# Mutating a minibinder against RNA polymerase subunit sigma-24

The binder covered a mostly helical surface of RNA polymerase subunit sigma-24 from Spirochaetota, where a patch of hydrophobic side chains lay between charged residues and an acidic C-terminal loop.

Target sequence: MELFNGFYAKLYRIVWGICGQGEAAEEICQEAFLRYYERRDRLPGGDEACYWLIRVAKNLALNYEKRRRRENEVYRQYSLQASKTVRNDGEHEVLADESLKAVQKALSMVPYKLRIVLILKEYADYPYSAIAKILHITENNVKIRVFRARQHLIKLLSGEELYVP

Starting binder, 79 residues: QEIKENPRRYPKKQAKDVIALLLAFLDNKETKRGLREALELASNVSSANLYAEFYREDGEIYIEVYDGDKLIRKVEIKQ

In silico complex, binder last:
């Protein structure tokens, strides 16, 4: 559909920024579009349709991340080796994986309410007024959250919040 | 006299990725200019010798980019 040309890629980047998993992000985007098409006779068009899709997809991504964290905790409780958290080998291959994981890890450690405004601002290029409409918050609140998200990211990357005992 | 606190080091490709991440998400013009220059200079360094180090100095956060023992760029990190 020409109205959504290019928007799928934007939605995918948003969802990926939330959950950090490419396959899951693709499935979440597909589900969001399925829900849109099932209801499109009752939904607004144009930009409001895109905002609706973002709201649905972000909620699905948040639910996915919550489930994934609970599954990781259950896996650890089975007393299995925590091999994915211990890396003592192959610096060449480990560094490539750690480079991607470090960036995504830092972003994922930003609190969700701050992370989402940063993602919408920088990955999706929305102005503050659009972000306010998408999230149902004031434009001033968006500005404050962007400021705090950047502050949090700086602290995480500089070691003040990324240090895990 | 210079007092560095709580340094955090990122080696090799992680150094470039961290600089690029900050460049993508920060808005301060001087910080972005410095990070852009740091990323350009880092592209000319062998990945085996490259690292970046964050530290706090006099209440401000800095990133320094190194080629082995040689400092090639220092940037004050502001939003």
């Amino acid at each position: 559909m020409e109205l959504f040309n290019g928007f799928y890629a934007k939605l995918y980047r948003i969802v990926w920024g939330i959950c950090g998993q490419g396959e899951a992000a693709e499935e979440i985007c597909q589900e969001a579009f399925l829900r849109y098409y099932e209801r499109r006779d009752r939904l607004p068009g144009g930009d409001e349709a895109c905002y609706w899709l973002i709201r649905v997809a972000k909620n699905l991504a948040l639910n996915y991340e919550k489930r994934r964290r609970r599954e990781n905790e259950v896996y650890r409780q089975y007393s299995l080796q925590a091999s994915k958290t211990v890396r003592n080998d192959g610096e060449h291959e480990v560094l490539a994986d750690e480079s991607l994981k470090a960036v995504q890890k830092a972003l994922s450690m930003v609190p969700y309410k701050l992370r989402i405004v940063l993602i919408l601002k920088e990955y999706a290029d929305y102005p503050y007024s659009a972000i306010a409409k998408i999230l149902h918050i004031t434009e001033n609140n968006v500005k404050i959250r962007v400021f705090r998200a950047r502050q949090h990211l700086i602290k995480l990357l500089s070691g003040e919040e990324l240090y895990v005992p | 006299q210079e007092i560095k606190e709580n340094p955090r080091r990122y080696p090799k490709k992680q150094a470039k990725d961290v600089i690029a991440l900050l460049l993508a998400f920060l808005d301060n013009k001087e910080t972005k200019r410095g990070l852009r220059e740091a990323l350009e200079l880092a592209s000319n360094v062998s990945s085996a010798n490259l690292y970046a180090e964050f530290y706090r100095e006099d209440g401000e956060i800095y990133i320094e980019v190194y080629d082995g023992d040689k400092l090639i760029r220092k940037v004050e990190i502001k939003q």

The binder's first helix placed L21, L22 and F25 on this patch, which included target V103, L107, L118, L153 and L157. Binder loops rested against target F147, R150 and I154, while its strands met the stretch from target L157 to E160.

All structures were computed, and every binding outcome is a prediction from a modeled interface score, not a measurement. Each variant was made from, and compared with, the best design so far, called the parent. Mutations always refer to the binder.

## 1. F25L, I77V, Q79Y

Together, F25L, I77V and Q79Y were predicted to impair binding severely. In the parent, F25 on the first helix lay against target L107, L118, E122, Y123 and L153. Near the binder's C-terminus, I77 touched target I154, and Q79 hydrogen-bonded to the backbone of target F147. The variant could not be placed reliably on the target, and none of the three mutations could be singled out.

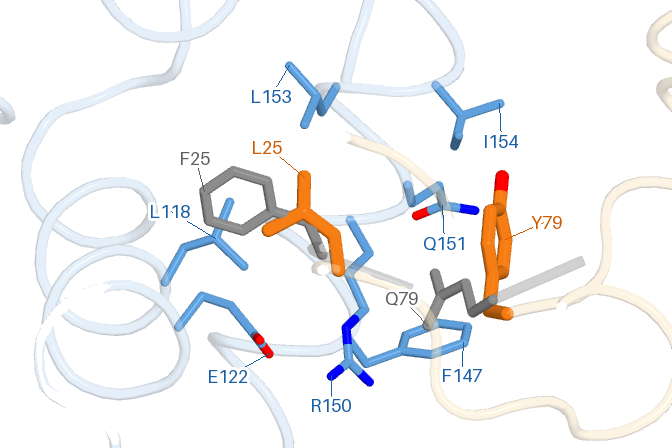
F25L and Q79Y near target L118, F147, R150 and L153, with old side chains in gray, new ones in orange and target residues in blue. The close-ups each come from a single predicted structure, whose polar contacts are dashed; the text follows the consensus of the predictions, so the two can differ.

## 2. Y10F

With Y10F, the design was far less likely to bind, by the model. Y10, on the first strand, had leaned on target L157 and hydrogen-bonded to its backbone. Phenylalanine keeps the ring but lacks the hydroxyl, so that bond probably helped anchor this parent, although the variant gave no dependable pose to inspect.

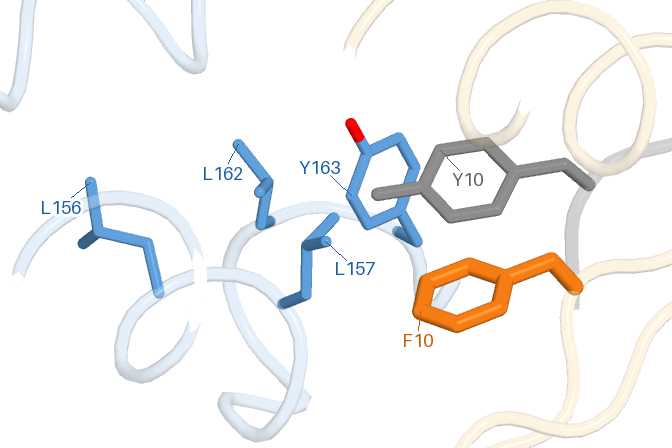
Y10F beside target L156, L157, L162 and Y163.

## 3. L26Y, R56M

Predicted binding was sharply reduced by L26Y with R56M. L26, in the loop after the first helix, had rested on target R150 and I154, and R56 on the second strand had formed a salt bridge with target E160. The variant's placement was uncertain. Either the bulkier loop residue or the lost charge pair could have been responsible.

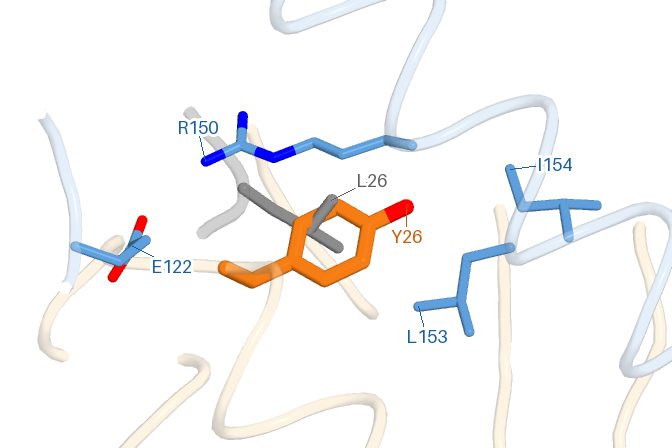
L26Y with target E122, R150, L153 and I154.

## 4. D17Q

D17Q was far inferior by the score. D17, on the first helix, had only grazed target S99, L100 and V103. Glutamine removed its charge and added length, and no trustworthy arrangement of the complex emerged. Such faint contacts did not explain so large a loss.

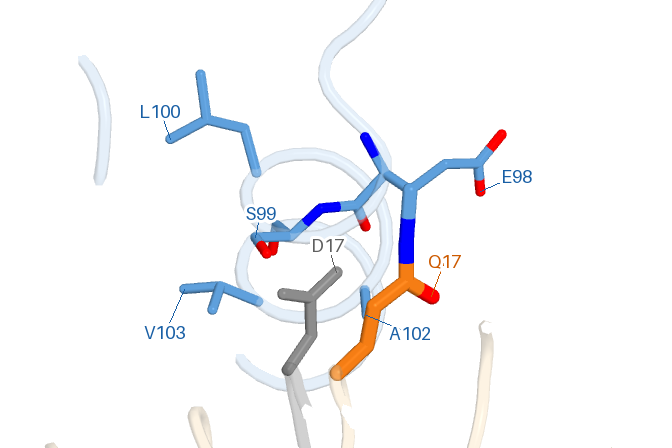
D17Q facing target E98, S99, L100, A102 and V103.

## 5. R8K, L26S

The pair R8K and L26S was predicted to destabilize the complex greatly. R8 on the first strand had lain against target S158 and G159, and L26 against target R150 and I154. Lysine keeps the charge without arginine's flat end group, while serine gives up most of leucine's nonpolar surface. Lost packing was plausible at either site, but the new contacts could not be established.

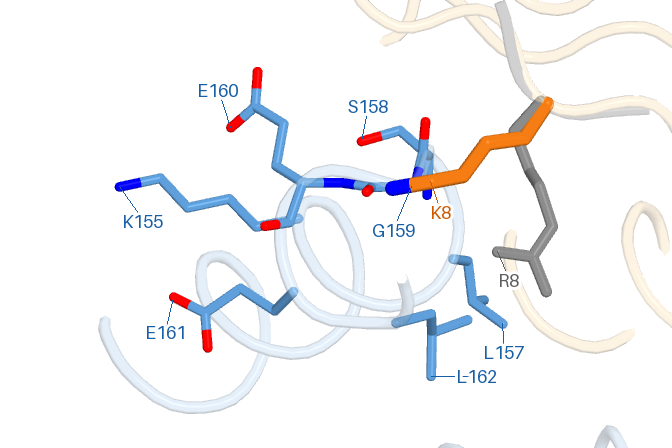
R8K, with the variant laid onto the parent's pose, near target S158, G159, E160 and E161.

## 6. N6S, L26I, F54W

Combining N6S, L26I and F54W made binding much less likely, by the model. Loop residue N6 had no stable target partner, whereas F54 on the second strand sat against target L157 and S158. Tryptophan may have been too large there, or isoleucine may have fitted poorly against target R150 and I154. Without a reliable pose, both remained guesses.

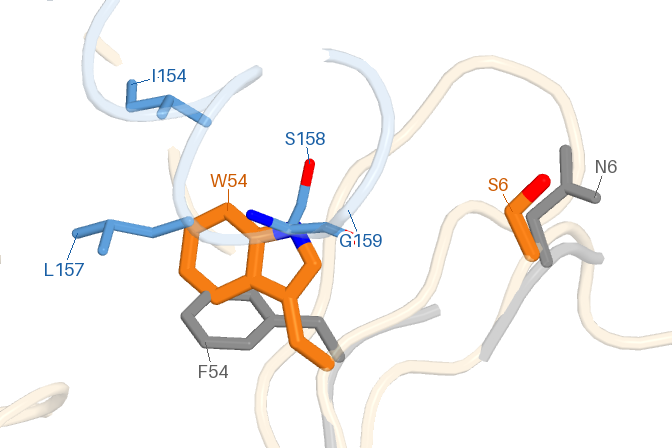
F54W and N6S, with the variant superimposed on the parent's pose, near target I154, L157, S158 and G159.

## 7. A24L

A24L was predicted to impair binding. Alanine at this first-helix position had just brushed target E122. Leucine reached both E122 and Y123 of the target, and binder D17 gained contact with target S99. The added contacts did not account for the decline, though putting a nonpolar group against a glutamate may carry a cost by displacing water.

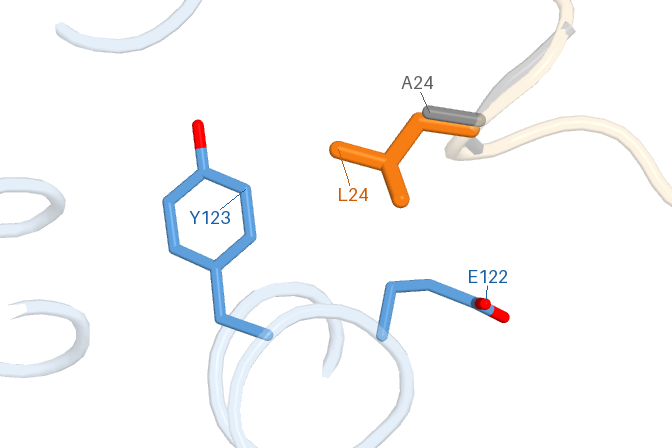
A24L next to target E122 and Y123.

## 8. F54M, I61P

Predicted binding was essentially unchanged with F54M and I61P, and neither was carried forward. Methionine kept the ring's contacts with target L157 and S158. On the third strand, proline touched target I154 where isoleucine had touched S158. Binder N6 and V18 gained contacts with target E160 and L157, respectively, while binder L26 lost target I154. These gains and losses may have offset one another.

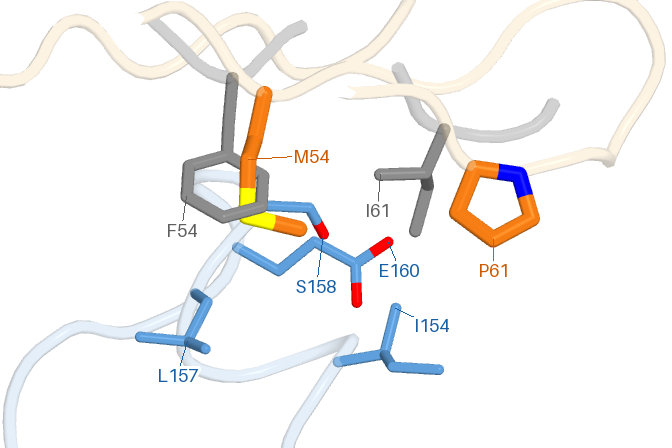
F54M and I61P with target I154, L157, S158 and E160.

## 9. F54Y

By the score, F54Y was greatly inferior to the parent. The only addition was a hydroxyl on the ring that had covered target L157 and S158, yet the binder no longer settled into a credible pose. The site may have lacked room or a hydrogen-bond partner for that polar tip.

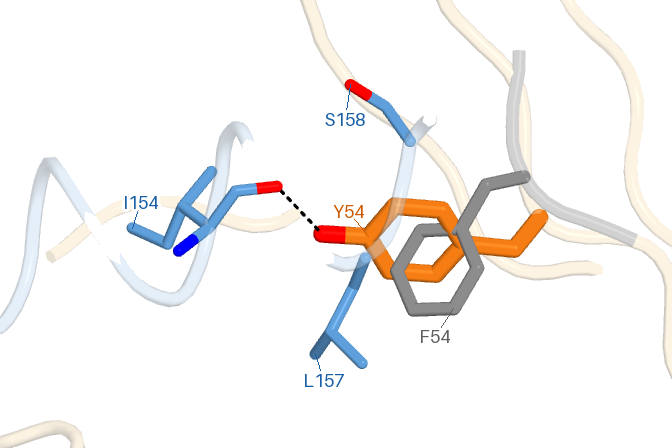
F54Y near target I154, L157 and S158.

## 10. L26F, F54V, R56T

The variant carrying L26F, F54V and R56T was less likely to bind, by the model. F26 still met target R150 and I154, and V54 still met target L157 and S158, but T56 replaced the salt bridge to target E160 with a hydrogen bond. New contacts elsewhere included a salt bridge from binder D27 to target K121. They evidently did not compensate, and the loss could not be assigned to one mutation.

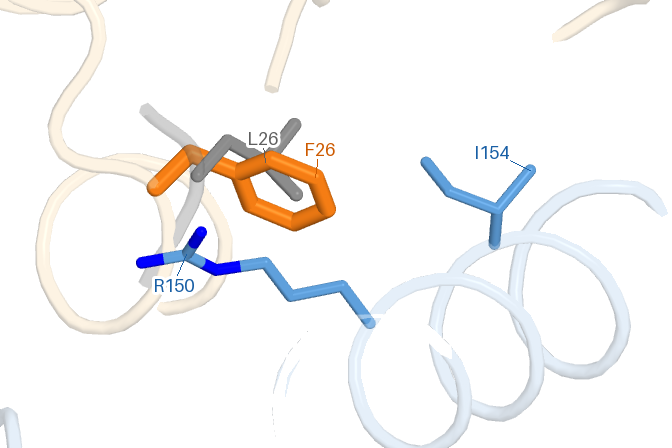
L26F against target R150 and I154.

## 11. F25M

F25M was predicted to stabilize the complex, and this variant became the parent. Methionine touched the same target residues as phenylalanine (L107, L118, E122, Y123 and L153), and the backbone hydrogen bond to target R150 persisted. The contacts alone therefore did not explain the gain. A flexible nonpolar chain may have fitted among the target's leucines more easily than a rigid ring.

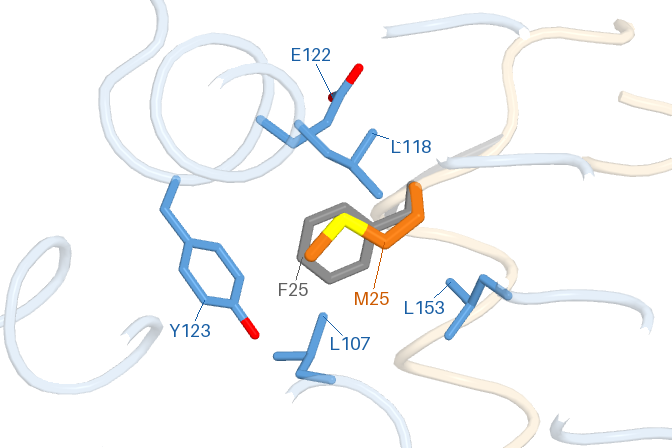
F25M among target L107, L118, E122, Y123 and L153.

## 12. N6Q, L22V, Q79A

Adding N6Q, L22V and Q79A to the new parent greatly reduced predicted binding. N6 had made no lasting contact, but L22 on the first helix had touched target L157, and Q79 had lain along target F147 and R150. Shortening those two side chains may have removed support at separate parts of the interface. The modeled pose was too uncertain to confirm this.

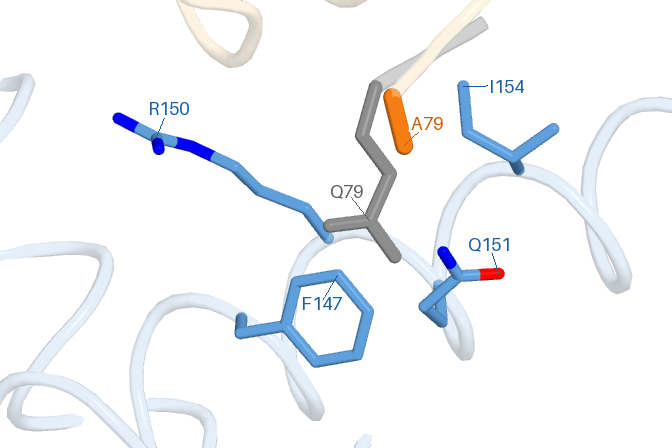
Q79A near target F147, R150, Q151 and I154.

## 13. L26F

On its own, L26F was predicted to impair binding severely. The ring kept leucine's partners, target R150 and I154, and binder D27 gained salt bridges with target K121 and R150. However, binder L21 lost target L153, and binder I77 lost target I154. In this parent, the larger residue seemed to disturb nearby hydrophobic packing at a cost the new charge pairs could not repay.

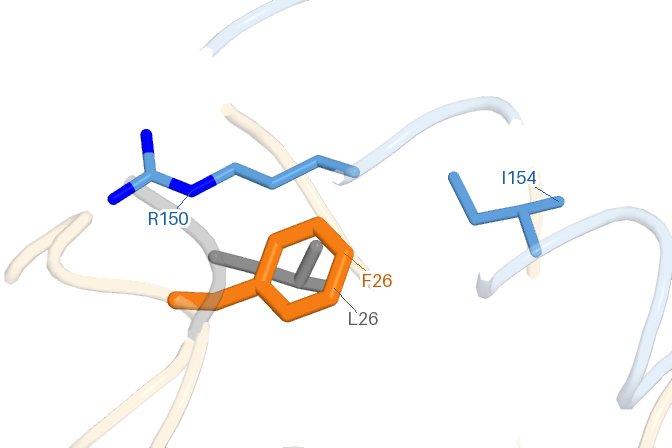
L26F beside target R150 and I154.

## 14. L26F, F54V

L26F paired with F54V was inferior by the score. Both positions kept their target partners. Binder I77 again lost target I154, while binder N6 reached target G159 and E160, forming a backbone-to-backbone hydrogen bond with G159. The decline was smaller than with L26F alone, suggesting that a smaller residue at 54 partly accommodated the new ring.

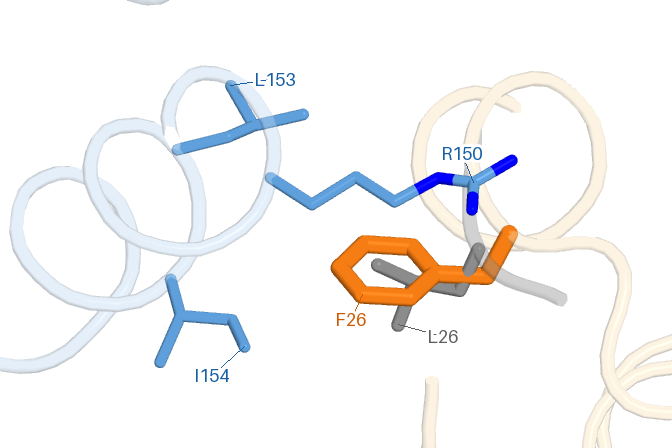
L26F with target R150, L153 and I154.

## 15. L21I, L26F

Predicted binding was improved by L21I with L26F, and both were carried forward alongside F25M. The binder shifted on the target. In the first helix, I21 kept target V103 and L157, gave up L153, and reached A102 and A106. F26 took up target L153 in addition to R150 and I154. Binder Y10 lost its hydrogen bond to the backbone of target L157, and binder K13 formed one instead.

Only L21I separated this design from variant 13, so it made the difference when F26 was present. Isoleucine branches closer to the backbone than leucine, which may have allowed a pose with room for the ring. Its effect without F26 was not tested.

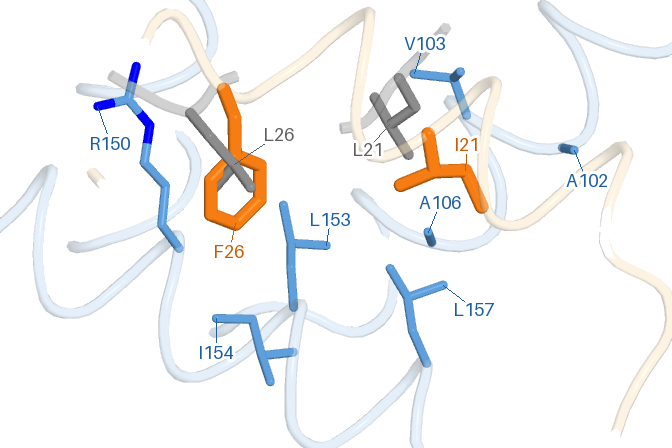
L21I and L26F against target A102, V103, A106, R150, L153, I154 and L157.

## 16. K13S, D17N, M25L

The variant with K13S, D17N and M25L was superior by the score, and all three were kept. They lay along the first helix, and the pose moved again. S13 hydrogen-bonded to target E98, whereas lysine had bonded to the backbone of target L157. N17 retained target A102 and added packing and a hydrogen bond to the backbone at target P165. L25 exchanged target E122 and Y123 for V103, keeping the target leucines and its backbone bond to R150.

Binder R8 gained a hydrogen bond to the backbone of target E161, while binder R56 lost its salt bridge and Q79 its hydrogen bond. A more hydrophobic setting for residue 25 and a neutral hydrogen-bond donor at 17 may both have helped, but no variant separated the three effects.

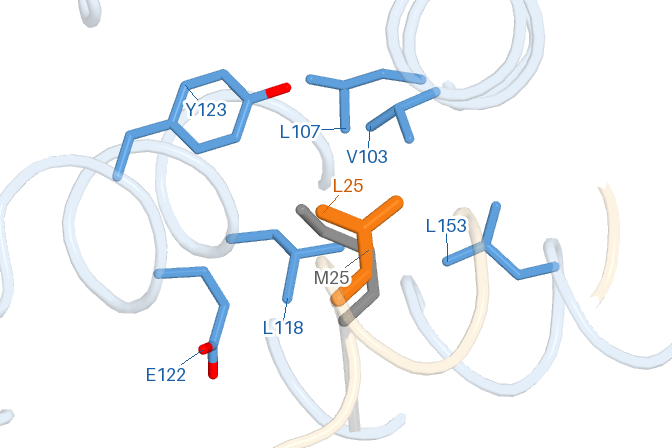
M25L among target V103, L107, L118, E122, Y123 and L153.

## The final design and what the target favors

Variant 16 was the best design overall and was far superior to the start by the score. It differed from the start by K13S, D17N, L21I, F25L and L26F, and its interface was modeled with confidence.

Final sequence: QEIKENPRRYPKSQAKNVIAILLALFDNKETKRGLREALELASNVSSANLYAEFYREDGEIYIEVYDGDKLIRKVEIKQ

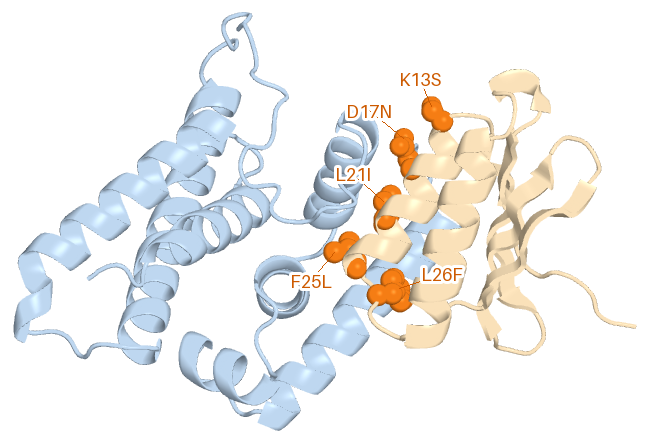
The whole final complex, with the target in pale blue, the binder in pale orange and side chains that differ from the start as orange spheres.

The predictions favored an aliphatic helix face at the center of the interface. Binder V18, I21 and L22 gathered around target L157, and L25 sat among target V103, L107, L118 and L153. At 25, methionine was preferred to phenylalanine, while leucine was tried only in combinations, with opposite outcomes. Phenylalanine at 26 covered target R150, L153 and I154, but was favored only alongside I21. Position 54 suited a nonpolar side chain, either phenylalanine or, in the company of I61P, methionine.

Around the rim, the favored design used polar partners. Binder R8, Y10 and N17 hydrogen-bonded to backbone in the target's C-terminal stretch, S13 met target E98, and D27 paired with target K121 and R150.

In the starting design, the predictions argued against removing the hydroxyl at 10, adding one at 54, or placing glutamine at 17 or leucine at 24. Shortening residues 22 and 79 also calls for caution, although that was tested only in one combined variant. Extra contacts and salt bridges did not reliably improve predicted binding, which appeared to depend more on how neighboring hydrophobic side chains fitted together.